Biochemist: The binder covers a patch of strands and loops near the C-terminal end of the target, a Paenibacillus glycosyl hydrolase family 65 protein, or possibly one domain of it.

The target sequence: MAAVLGFAGVNVDGATVRINPSLPQHWQAVELPIVLRGETFRLRISRDEVTVSAAAANSSPVLFTVQDREEEACPPGGVLRLALTTALI

The starting antibody Fv: VH: EVKLVESGGGLVKPGGSLKLSCAASGFTISIFTTSWVRQTPEKRLEWVVSIFLDGSTSYLDSVKGRFTVSRDNARNILYLQMTSLRSEDTAMYFCARTEDKINGYDNAMDVWGAGTSVTVSS VL: DVLMTQTPLSLPVSLGDQASISCRSSQTFPPRIQRSLLDWFLQKPGQSPKLLIYKASNRFSGVPDRFSGSGSGTDFTLKISRVEAEDLGVYYCFQTMTLPKTFGGGTKLEIK

Co-folded model of the target and the binder:
């Protein structure tokens, strides 16, 4: 689980979950559960997208950001679909 | 075209049962949160139940134990099985989809059906 | 449960008037969360509700720019800068911050 969290790039910064993935080259996607102070989420991280799914039993929304972009709230039972982008040189 | 069509409403006596259907077209129902919302004769809107992306459900307290949401993913249909109906359940019943766009984290009910009428009366 | 209180219940206008509709939540959440999970719907006579505004201030696709939403804390406002006939109907605010999801009681926009 620790290695998967590292490749997923998941960090909690105050009330916000920050996601900056760095998947190994041959991985298509990774899925992992997150529990933050009793609030449960499932993350699916592919090369082009992060999906956040909140448990319906959650009591409150939690903020998420992907690649340090605008924070989005994920309420109980909510789903966020957040694109991953690569800067071109 | 994205579309939701409800059916199965009708007149039923208190204590009776009905099963509502919501046929979805233009999108795959299993990858969206879908909901039933009702409108009372007084024009109040009430969220009744959602079935979330992971298959979990949450119900309005007054319908818990009496209503069951389900979906048939192969047929792309959302259902609402209603039992032990009460006069207070009289309403127009809508199904609705919650939008989950890439970079769109709207979580808003962007597509609604036209509704099906349920009347619970002696 | 979060109660959403709308005022006024009825708002008579002449075409071309400005209109303002208020929605107040019974619970306080951080402003970013409250705004992100507050929507507005219009239900025209004989129709199902249609999404107008999501995340307090964002116009849904196809919604004219005479509609604007604002608010923070517990107080939210929908404004129509110049009312047109197609704007008549009942407006509802809607919160998804917590379950059960709840609508406001509705505000009927109608001709004087």
């Amino acid at each position: 689980m620790a290695a998967v969290l590292g490749f997923a790039g998941v960090n909690v910064d105050g009330a916000t979950v920050r996601i900056n993935p760095s998947l190994p080259q041959h991985w298509q996607a990774v899925e992992l559960p997150i529990v933050l102070r009793g609030e449960t989420f499932r993350l699916r991280i592919s090369r082009d997208e992060v999906t956040v799914s909140a448990a319906a039993a959650n009591s409150s929304p939690v903020l998420f950001t992907v690649q340090d972009r605008e924070e989005e709230a994920c309420p109980p039972g909510g789903v966020l679909r957040l694109a991953l982008t690569t800067a071109l040189i | 075209e994205v579309k939701l069509v409800e059916s199965g409403g009708g007149l039923v006596k208190p204590g009776g049962s009905l099963k509502l259907s919501c046929a979805a077209s233009g999108f795959t129902i299993s990858i969206f949160t879908t909901s039933w919302v009702r409108q009372t004769p007084e024009k109040r809107l009430e969220w009744v139940v959602s079935i979330f992306l992971d298959g979990s459900t949450s119900y309005l307290d007054s319908v818990k134990g009496r209503f069951t949401v389900s979906r048939d993913n192969a047929r792309n249909i959302l259902y609402l099985q209603m039992t032990s109906l009460r006069s207070e359940d009289t309403a127009m019943y809508f199904c609705a989809r919650t939008e989950d766009k890439i970079n769109g984290y709207d979580n808003a009910m962007d597509v609604w059906g036209a509704g099906t009428s349920v009347t619970v009366s002696s | 449960d979060v109660l959403m209180t709308q005022t006024p219940l009825s708002l008579p206008v002449s075409l071309g008037d400005q209109a303002s509709i208020s929605c107040r939540s019974s619970q306080t959440f951080p402003p970013r969360i409250q705004r992100s999970l507050l929507d507005w719907f219009l239900q025209k006579p004989g129709q199902s509700p249609k999404l107008l505004i999501y995340k307090a201030s964002n116009r849904f696709s196809g919604v004219p720019d005479r509609f604007s939403g604002s608010g923070s804390g517990t107080d939210f406002t929908l404004k129509i800068s110049r009312v047109e006939a197609e704007d008549l109907g009942v407006y509802y605010c809607f919160q998804t911050m917590t379950l059960p999801k709840t609508f406001g009681g509705g505000t009927k926009l109608e001709i004087k």

Structural biologist: All structures and binding outcomes here are computed, not measured. Numbering is sequential along each chain. H: and L: mark the binder's heavy and light chains; target residues have no prefix.

Biochemist: Tighter or looser after H:asparagine 103 to aspartate, L:isoleucine 33 to leucine and L:serine 36 to glutamate?

Structural biologist: Far looser, by prediction. Originally, H:Asn103 in CDR-H3 hydrogen-bonds to the Arg81 and Ala83 backbone, while in CDR-L1, L:Ile33 rests against Pro61 and Leu63 and L:Ser36 grazes Ala73. The variant has no reliable pose, so the cause is uncertain.

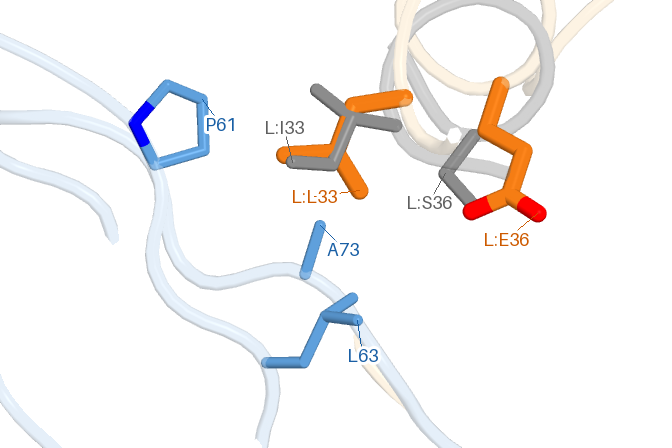
L:isoleucine 33 to leucine and L:serine 36 to glutamate near Pro61, Leu63 and Ala73, with old side chains gray, new ones orange and target residues blue. Throughout, dashed lines are the polar contacts of just the one model drawn; the text counts only contacts that most of the models share.

Biochemist: How does a trial of H:leucine 53 to asparagine, H:aspartate 100 to tyrosine and H:isoleucine 102 to proline fare?

Structural biologist: Worse, computationally. H:Asn53 in CDR-H2 still meets Val79. H:Tyr100 contacts Arg81 without the aspartate's backbone hydrogen bond. Proline largely gives up the isoleucine's packing against Arg81 and Ala83, a plausible cost.

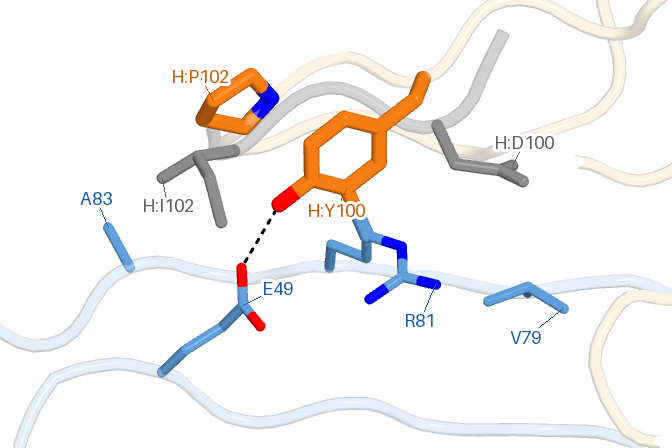
H:aspartate 100 to tyrosine and H:isoleucine 102 to proline near Val79, Arg81 and Ala83.

Biochemist: What is the impact of H:aspartate 100 to tyrosine with L:methionine 97 to tryptophan?

Structural biologist: Predicted binding strength increases, making this the incumbent. H:Tyr100 trades Arg81 for Val79, whose nonpolar side chain may suit a ring. L:Trp97 in CDR-L3 skims Pro61, Pro75 and Pro76 as methionine does, plus Ser60. Either edit could be responsible.

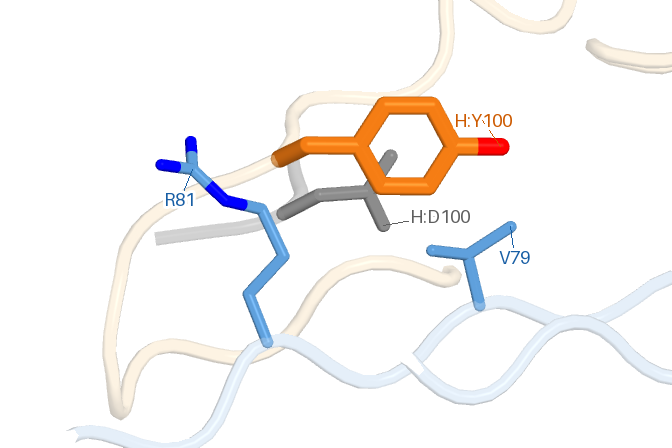
H:aspartate 100 to tyrosine near Val79 and Arg81.

Biochemist: Would H:asparagine 103 to glutamate, H:aspartate 106 to phenylalanine and L:serine 36 to phenylalanine help or hurt?

Structural biologist: They are expected to hurt. L:Phe36 settles against Ala73, but position H:106 loses Val79 and H:103 loses its hydrogen bonds to Arg81 and Ala83. That strand's backbone may favor a neutral amide, which can donate hydrogen bonds, over a carboxylate.

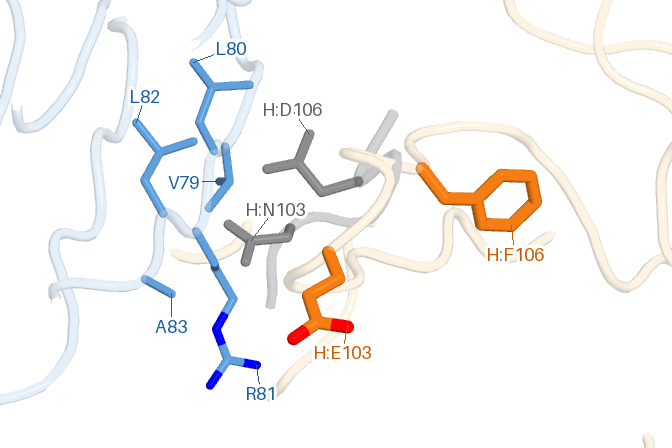
H:asparagine 103 to glutamate and H:aspartate 106 to phenylalanine beside Val79 through Ala83.

Biochemist: Is binding enhanced by H:tyrosine 100 to lysine, L:arginine 32 to glycine and L:threonine 98 to lysine?

Structural biologist: No, greatly diminished in the prediction. H:Lys100 leaves Val79 and brings positive charge close to Arg81. Glycine forfeits L:Arg32's salt bridge with Glu71 and most of its Leu63 contact. Position L:98 still only brushes Ser59. The electrostatic costs probably outweigh a new backbone hydrogen bond between H:Gly104 and Arg81.

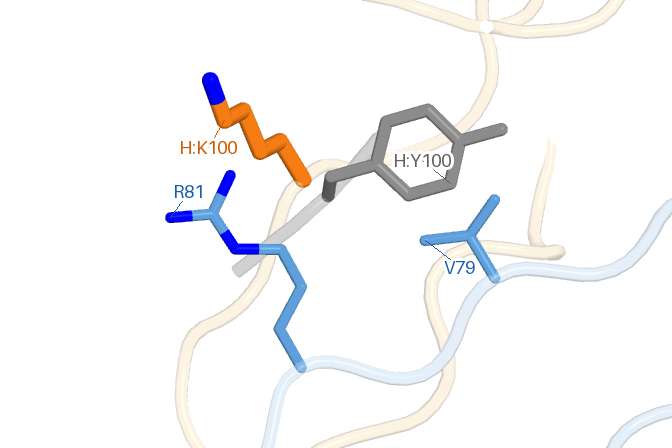
H:tyrosine 100 to lysine near Val79 and Arg81.

Biochemist: How would binding shift with H:serine 56 to asparagine and L:leucine 99 to isoleucine?

Structural biologist: It is predicted to weaken. Position H:56 loses a faint Ala56 contact. L:Leu99 nestles against Ala56 and Pro76, which isoleucine scarcely reaches, perhaps because it branches nearer the backbone. H:Tyr100 gains Arg81, apparently without compensating.

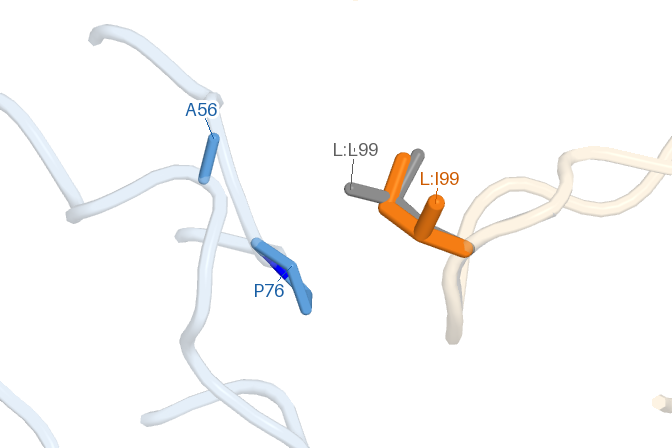
L:leucine 99 to isoleucine near Ala56 and Pro76.

Biochemist: Tighter or looser after H:tyrosine 100 to phenylalanine and L:leucine 37 to isoleucine?

Structural biologist: Looser, as modelled. The ring keeps Val79 without its hydroxyl, but isoleucine loses L:Leu37's contacts with Pro61, Ala73 and Pro75. That seems the likelier cause, suggesting this nonpolar spot is sensitive to shape.

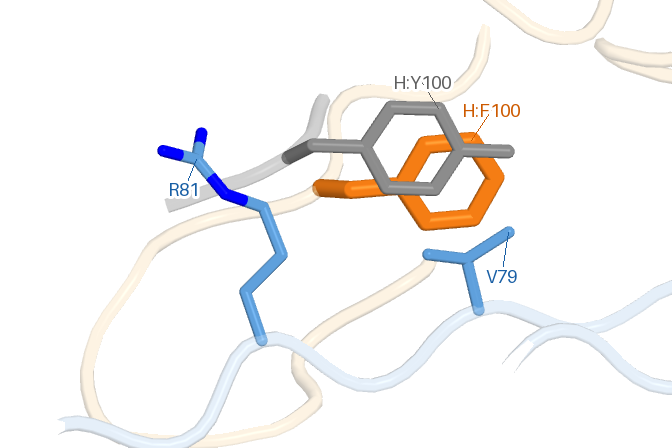
H:tyrosine 100 to phenylalanine near Val79 and Arg81.

Biochemist: How do H:aspartate 106 to tyrosine, L:phenylalanine 29 to leucine and L:serine 36 to lysine fare against the incumbent?

Structural biologist: Better, by prediction, and all three carry forward. Where serine hardly reaches Ala73, L:Lys36 lies along Leu63, Glu72 and Ala73, forms a salt bridge with Glu70 and hydrogen-bonds to the Glu71 backbone. A long, positive side chain plausibly suits this acidic stretch better than the earlier glutamate or phenylalanine, though it is never tried alone. L:Leu29 retains Pro61, while H:Tyr106 lets go of Val79.

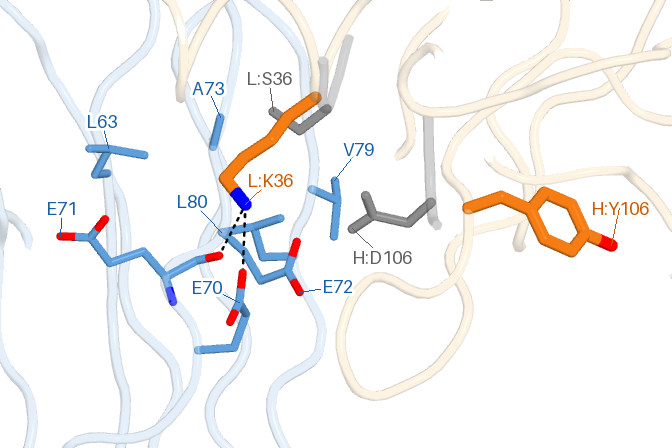
L:serine 36 to lysine and H:aspartate 106 to tyrosine, with Leu63, Glu70 through Ala73, and Val79.

Biochemist: What is the impact of H:leucine 53 to asparagine, H:isoleucine 102 to valine and L:isoleucine 33 to valine?

Structural biologist: Computed binding strength decreases. H:Asn53 only skims Val79 and Ser53. H:Val102 keeps Arg81 and Ala83 but misses Glu49, which the incumbent's isoleucine reaches. L:Val33 retains Pro61 and Leu63. H:Asn107 also loses its hydrogen bond to the Val79 backbone, so a slacker heavy-chain fit may be responsible.

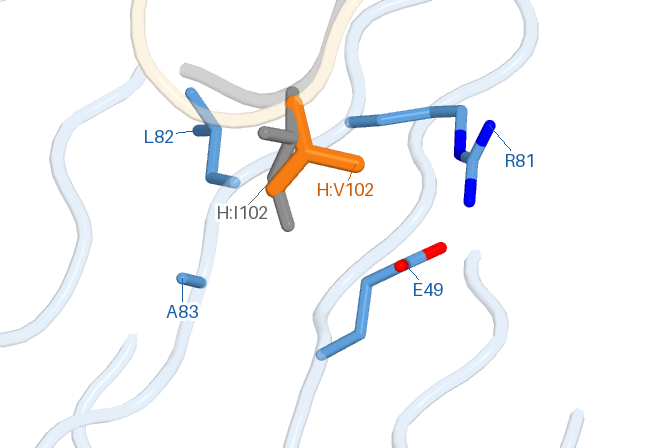
H:isoleucine 102 to valine near Glu49, Arg81 and Ala83.

Biochemist: Would H:serine 56 to alanine, L:leucine 29 to phenylalanine and L:arginine 32 to serine help or hurt?

Structural biologist: Hurt, the prediction says. The light touch on Ala56 disappears, and the restored L:Phe29 still meets Pro61. The likeliest cost is L:Ser32, which is uncharged and short, losing the Glu71 salt bridge and most of the Leu63 contact.

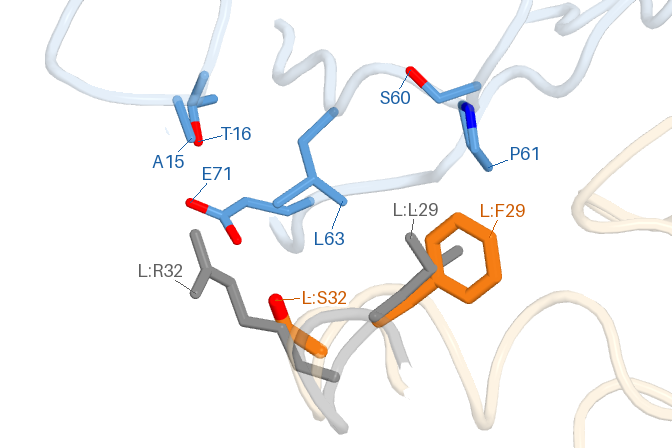
L:arginine 32 to serine and L:leucine 29 to phenylalanine near Pro61, Leu63 and Glu71.

Biochemist: Is binding enhanced by H:isoleucine 102 to aspartate, L:leucine 29 to lysine and L:arginine 32 to asparagine?

Structural biologist: No, predicted binding drops sharply, and the pose shifts. H:Asp102 merely grazes Arg81 despite their opposite charges, suggesting that nonpolar bulk matters more here. L:Lys29 leaves Pro61, and L:Asn32 loses Glu71. H:Asn103's backbone bond to Arg81 also goes, as does L:Lys36's hold on Leu63 and Glu71.

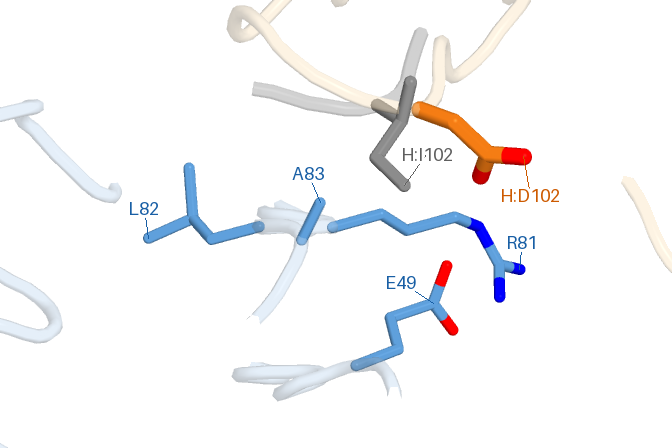
H:isoleucine 102 to aspartate near Glu49, Arg81 and Ala83.

Biochemist: How would binding shift with H:phenylalanine 52 to leucine, H:isoleucine 102 to valine and L:leucine 37 to arginine?

Structural biologist: It would likely weaken greatly, on these predictions. H:Leu52 meets Val79 instead of Ala56 and Gly77, small residues that a flat ring can cover. H:Val102 keeps only a trace of Ala83. L:Arg37 holds Ala73 and Pro75 and hydrogen-bonds to the Ala73 backbone, but loses Pro61, as does L:Trp97. L:Lys36 gains packing against Glu71, while H:Asn103's bond to Arg81 breaks. The cost is probably spread across both chains.

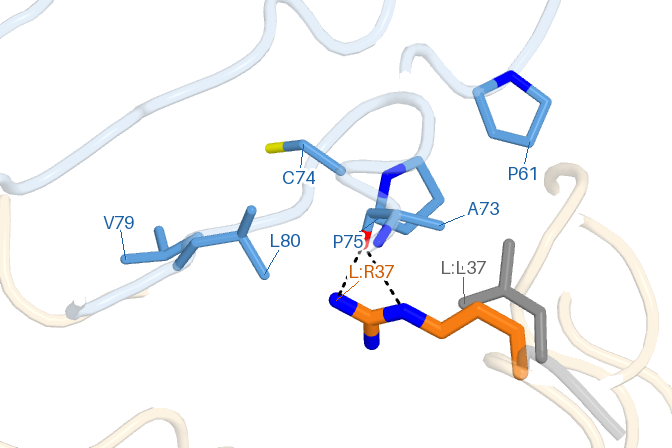
L:leucine 37 to arginine near Pro61, Ala73 and Pro75.

Biochemist: Tighter or looser after H:glycine 104 to tyrosine, L:arginine 32 to alanine and L:threonine 96 to serine?

Structural biologist: Looser in the model. H:Tyr104 loses glycine's slight contacts with Glu72 and Arg81, and position L:96 still brushes Pro75. L:Ala32 reaches neither Glu71 nor Leu63, and L:Lys36 slips off Leu63 too. Each replacement of L:Arg32 accompanies a setback, which suggests it anchors this loop.

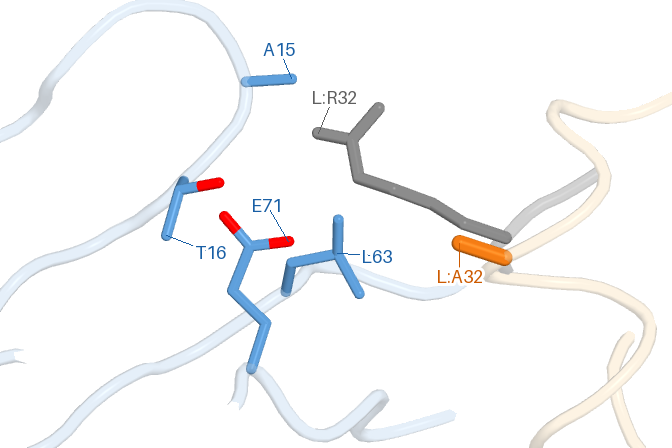
L:arginine 32 to alanine near Leu63 and Glu71.

Biochemist: How do H:isoleucine 29 to asparagine, H:threonine 34 to aspartate and H:tyrosine 105 to proline fare?

Structural biologist: Better, computationally, giving a new incumbent. None of the replaced residues steadily contacts the target, and afterward only H:Asn29 in CDR-H1 grazes Arg81. Nearby H:Ile31 now rests against that arginine. The loops may be subtly reshaped, but the contacts explain little.

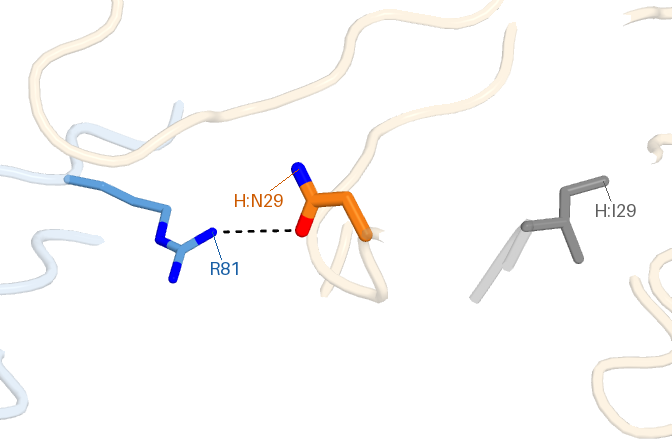
H:isoleucine 29 to asparagine near Arg81, with the old binder overlaid on the new pose.

Biochemist: What is the impact of H:asparagine 29 to glutamate and H:asparagine 107 to glutamate?

Structural biologist: Predicted binding strength is essentially unaffected, so the incumbent stays. H:Glu29 forms a salt bridge with Arg81, and H:Tyr106 gains a hydrogen bond to that residue's backbone. H:Glu107 contacts Pro75 but gives up the asparagine's hydrogen bond to the Val79 backbone. Gains and losses may cancel.

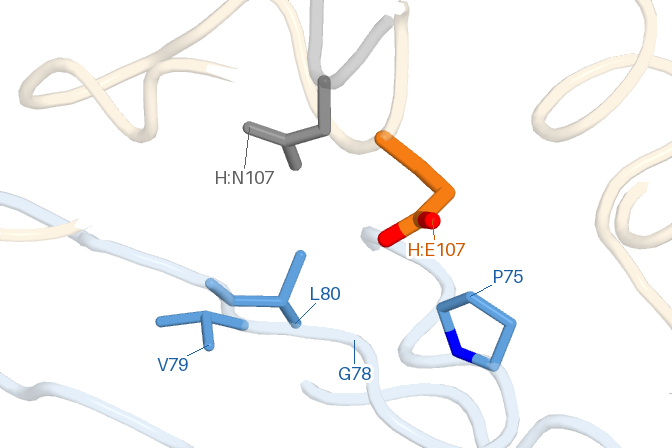
H:asparagine 107 to glutamate near Pro75 and Val79.

Biochemist: Which design is best overall?

Structural biologist: The incumbent carrying H:Asn29, H:Asp34, H:Tyr100, H:Pro105, H:Tyr106, L:Leu29, L:Lys36 and L:Trp97. It is predicted to bind far better than the starting design, with a confidently modelled interface.

Its sequence: VH: EVKLVESGGGLVKPGGSLKLSCAASGFTNSIFTDSWVRQTPEKRLEWVVSIFLDGSTSYLDSVKGRFTVSRDNARNILYLQMTSLRSEDTAMYFCARTEYKINGPYNAMDVWGAGTSVTVSS VL: DVLMTQTPLSLPVSLGDQASISCRSSQTLPPRIQRKLLDWFLQKPGQSPKLLIYKASNRFSGVPDRFSGSGSGTDFTLKISRVEAEDLGVYYCFQTWTLPKTFGGGTKLEIK

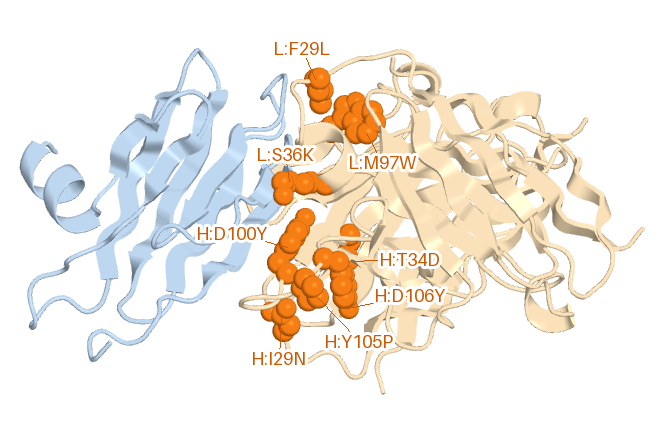
The final complex, with the target pale blue, the binder pale orange and side chains that differ from the start as orange spheres.

Biochemist: What does this target want from a binder?

Structural biologist: The predictions favor three features, each inferred from edits made in groups. First is a close fit along the strand from Val79 to Ala83: an aromatic ring at H:100, nonpolar bulk from H:Ile31, H:Leu53 and H:Ile102, and asparagines at H:103 and H:107 hydrogen-bonding to the target's backbone.

Second is positive charge facing the acidic stretch, with L:Lys36 at Glu70, L:Arg32 at Glu71 and L:Lys55 at Glu72.

Third is well-shaped nonpolar cover for the proline-rich surface. L:Leu29, L:Ile33, L:Leu37 and L:Trp97 gather around Pro61, L:Leu99 meets Ala56 and Pro76, and H:Phe52 covers Ala56 and Gly77.

They disfavor lysine at H:100 beside Arg81, acidic residues at H:103, shortening H:Ile102 or L:Arg32, and even the modest swap of leucine for isoleucine at L:37 or L:99.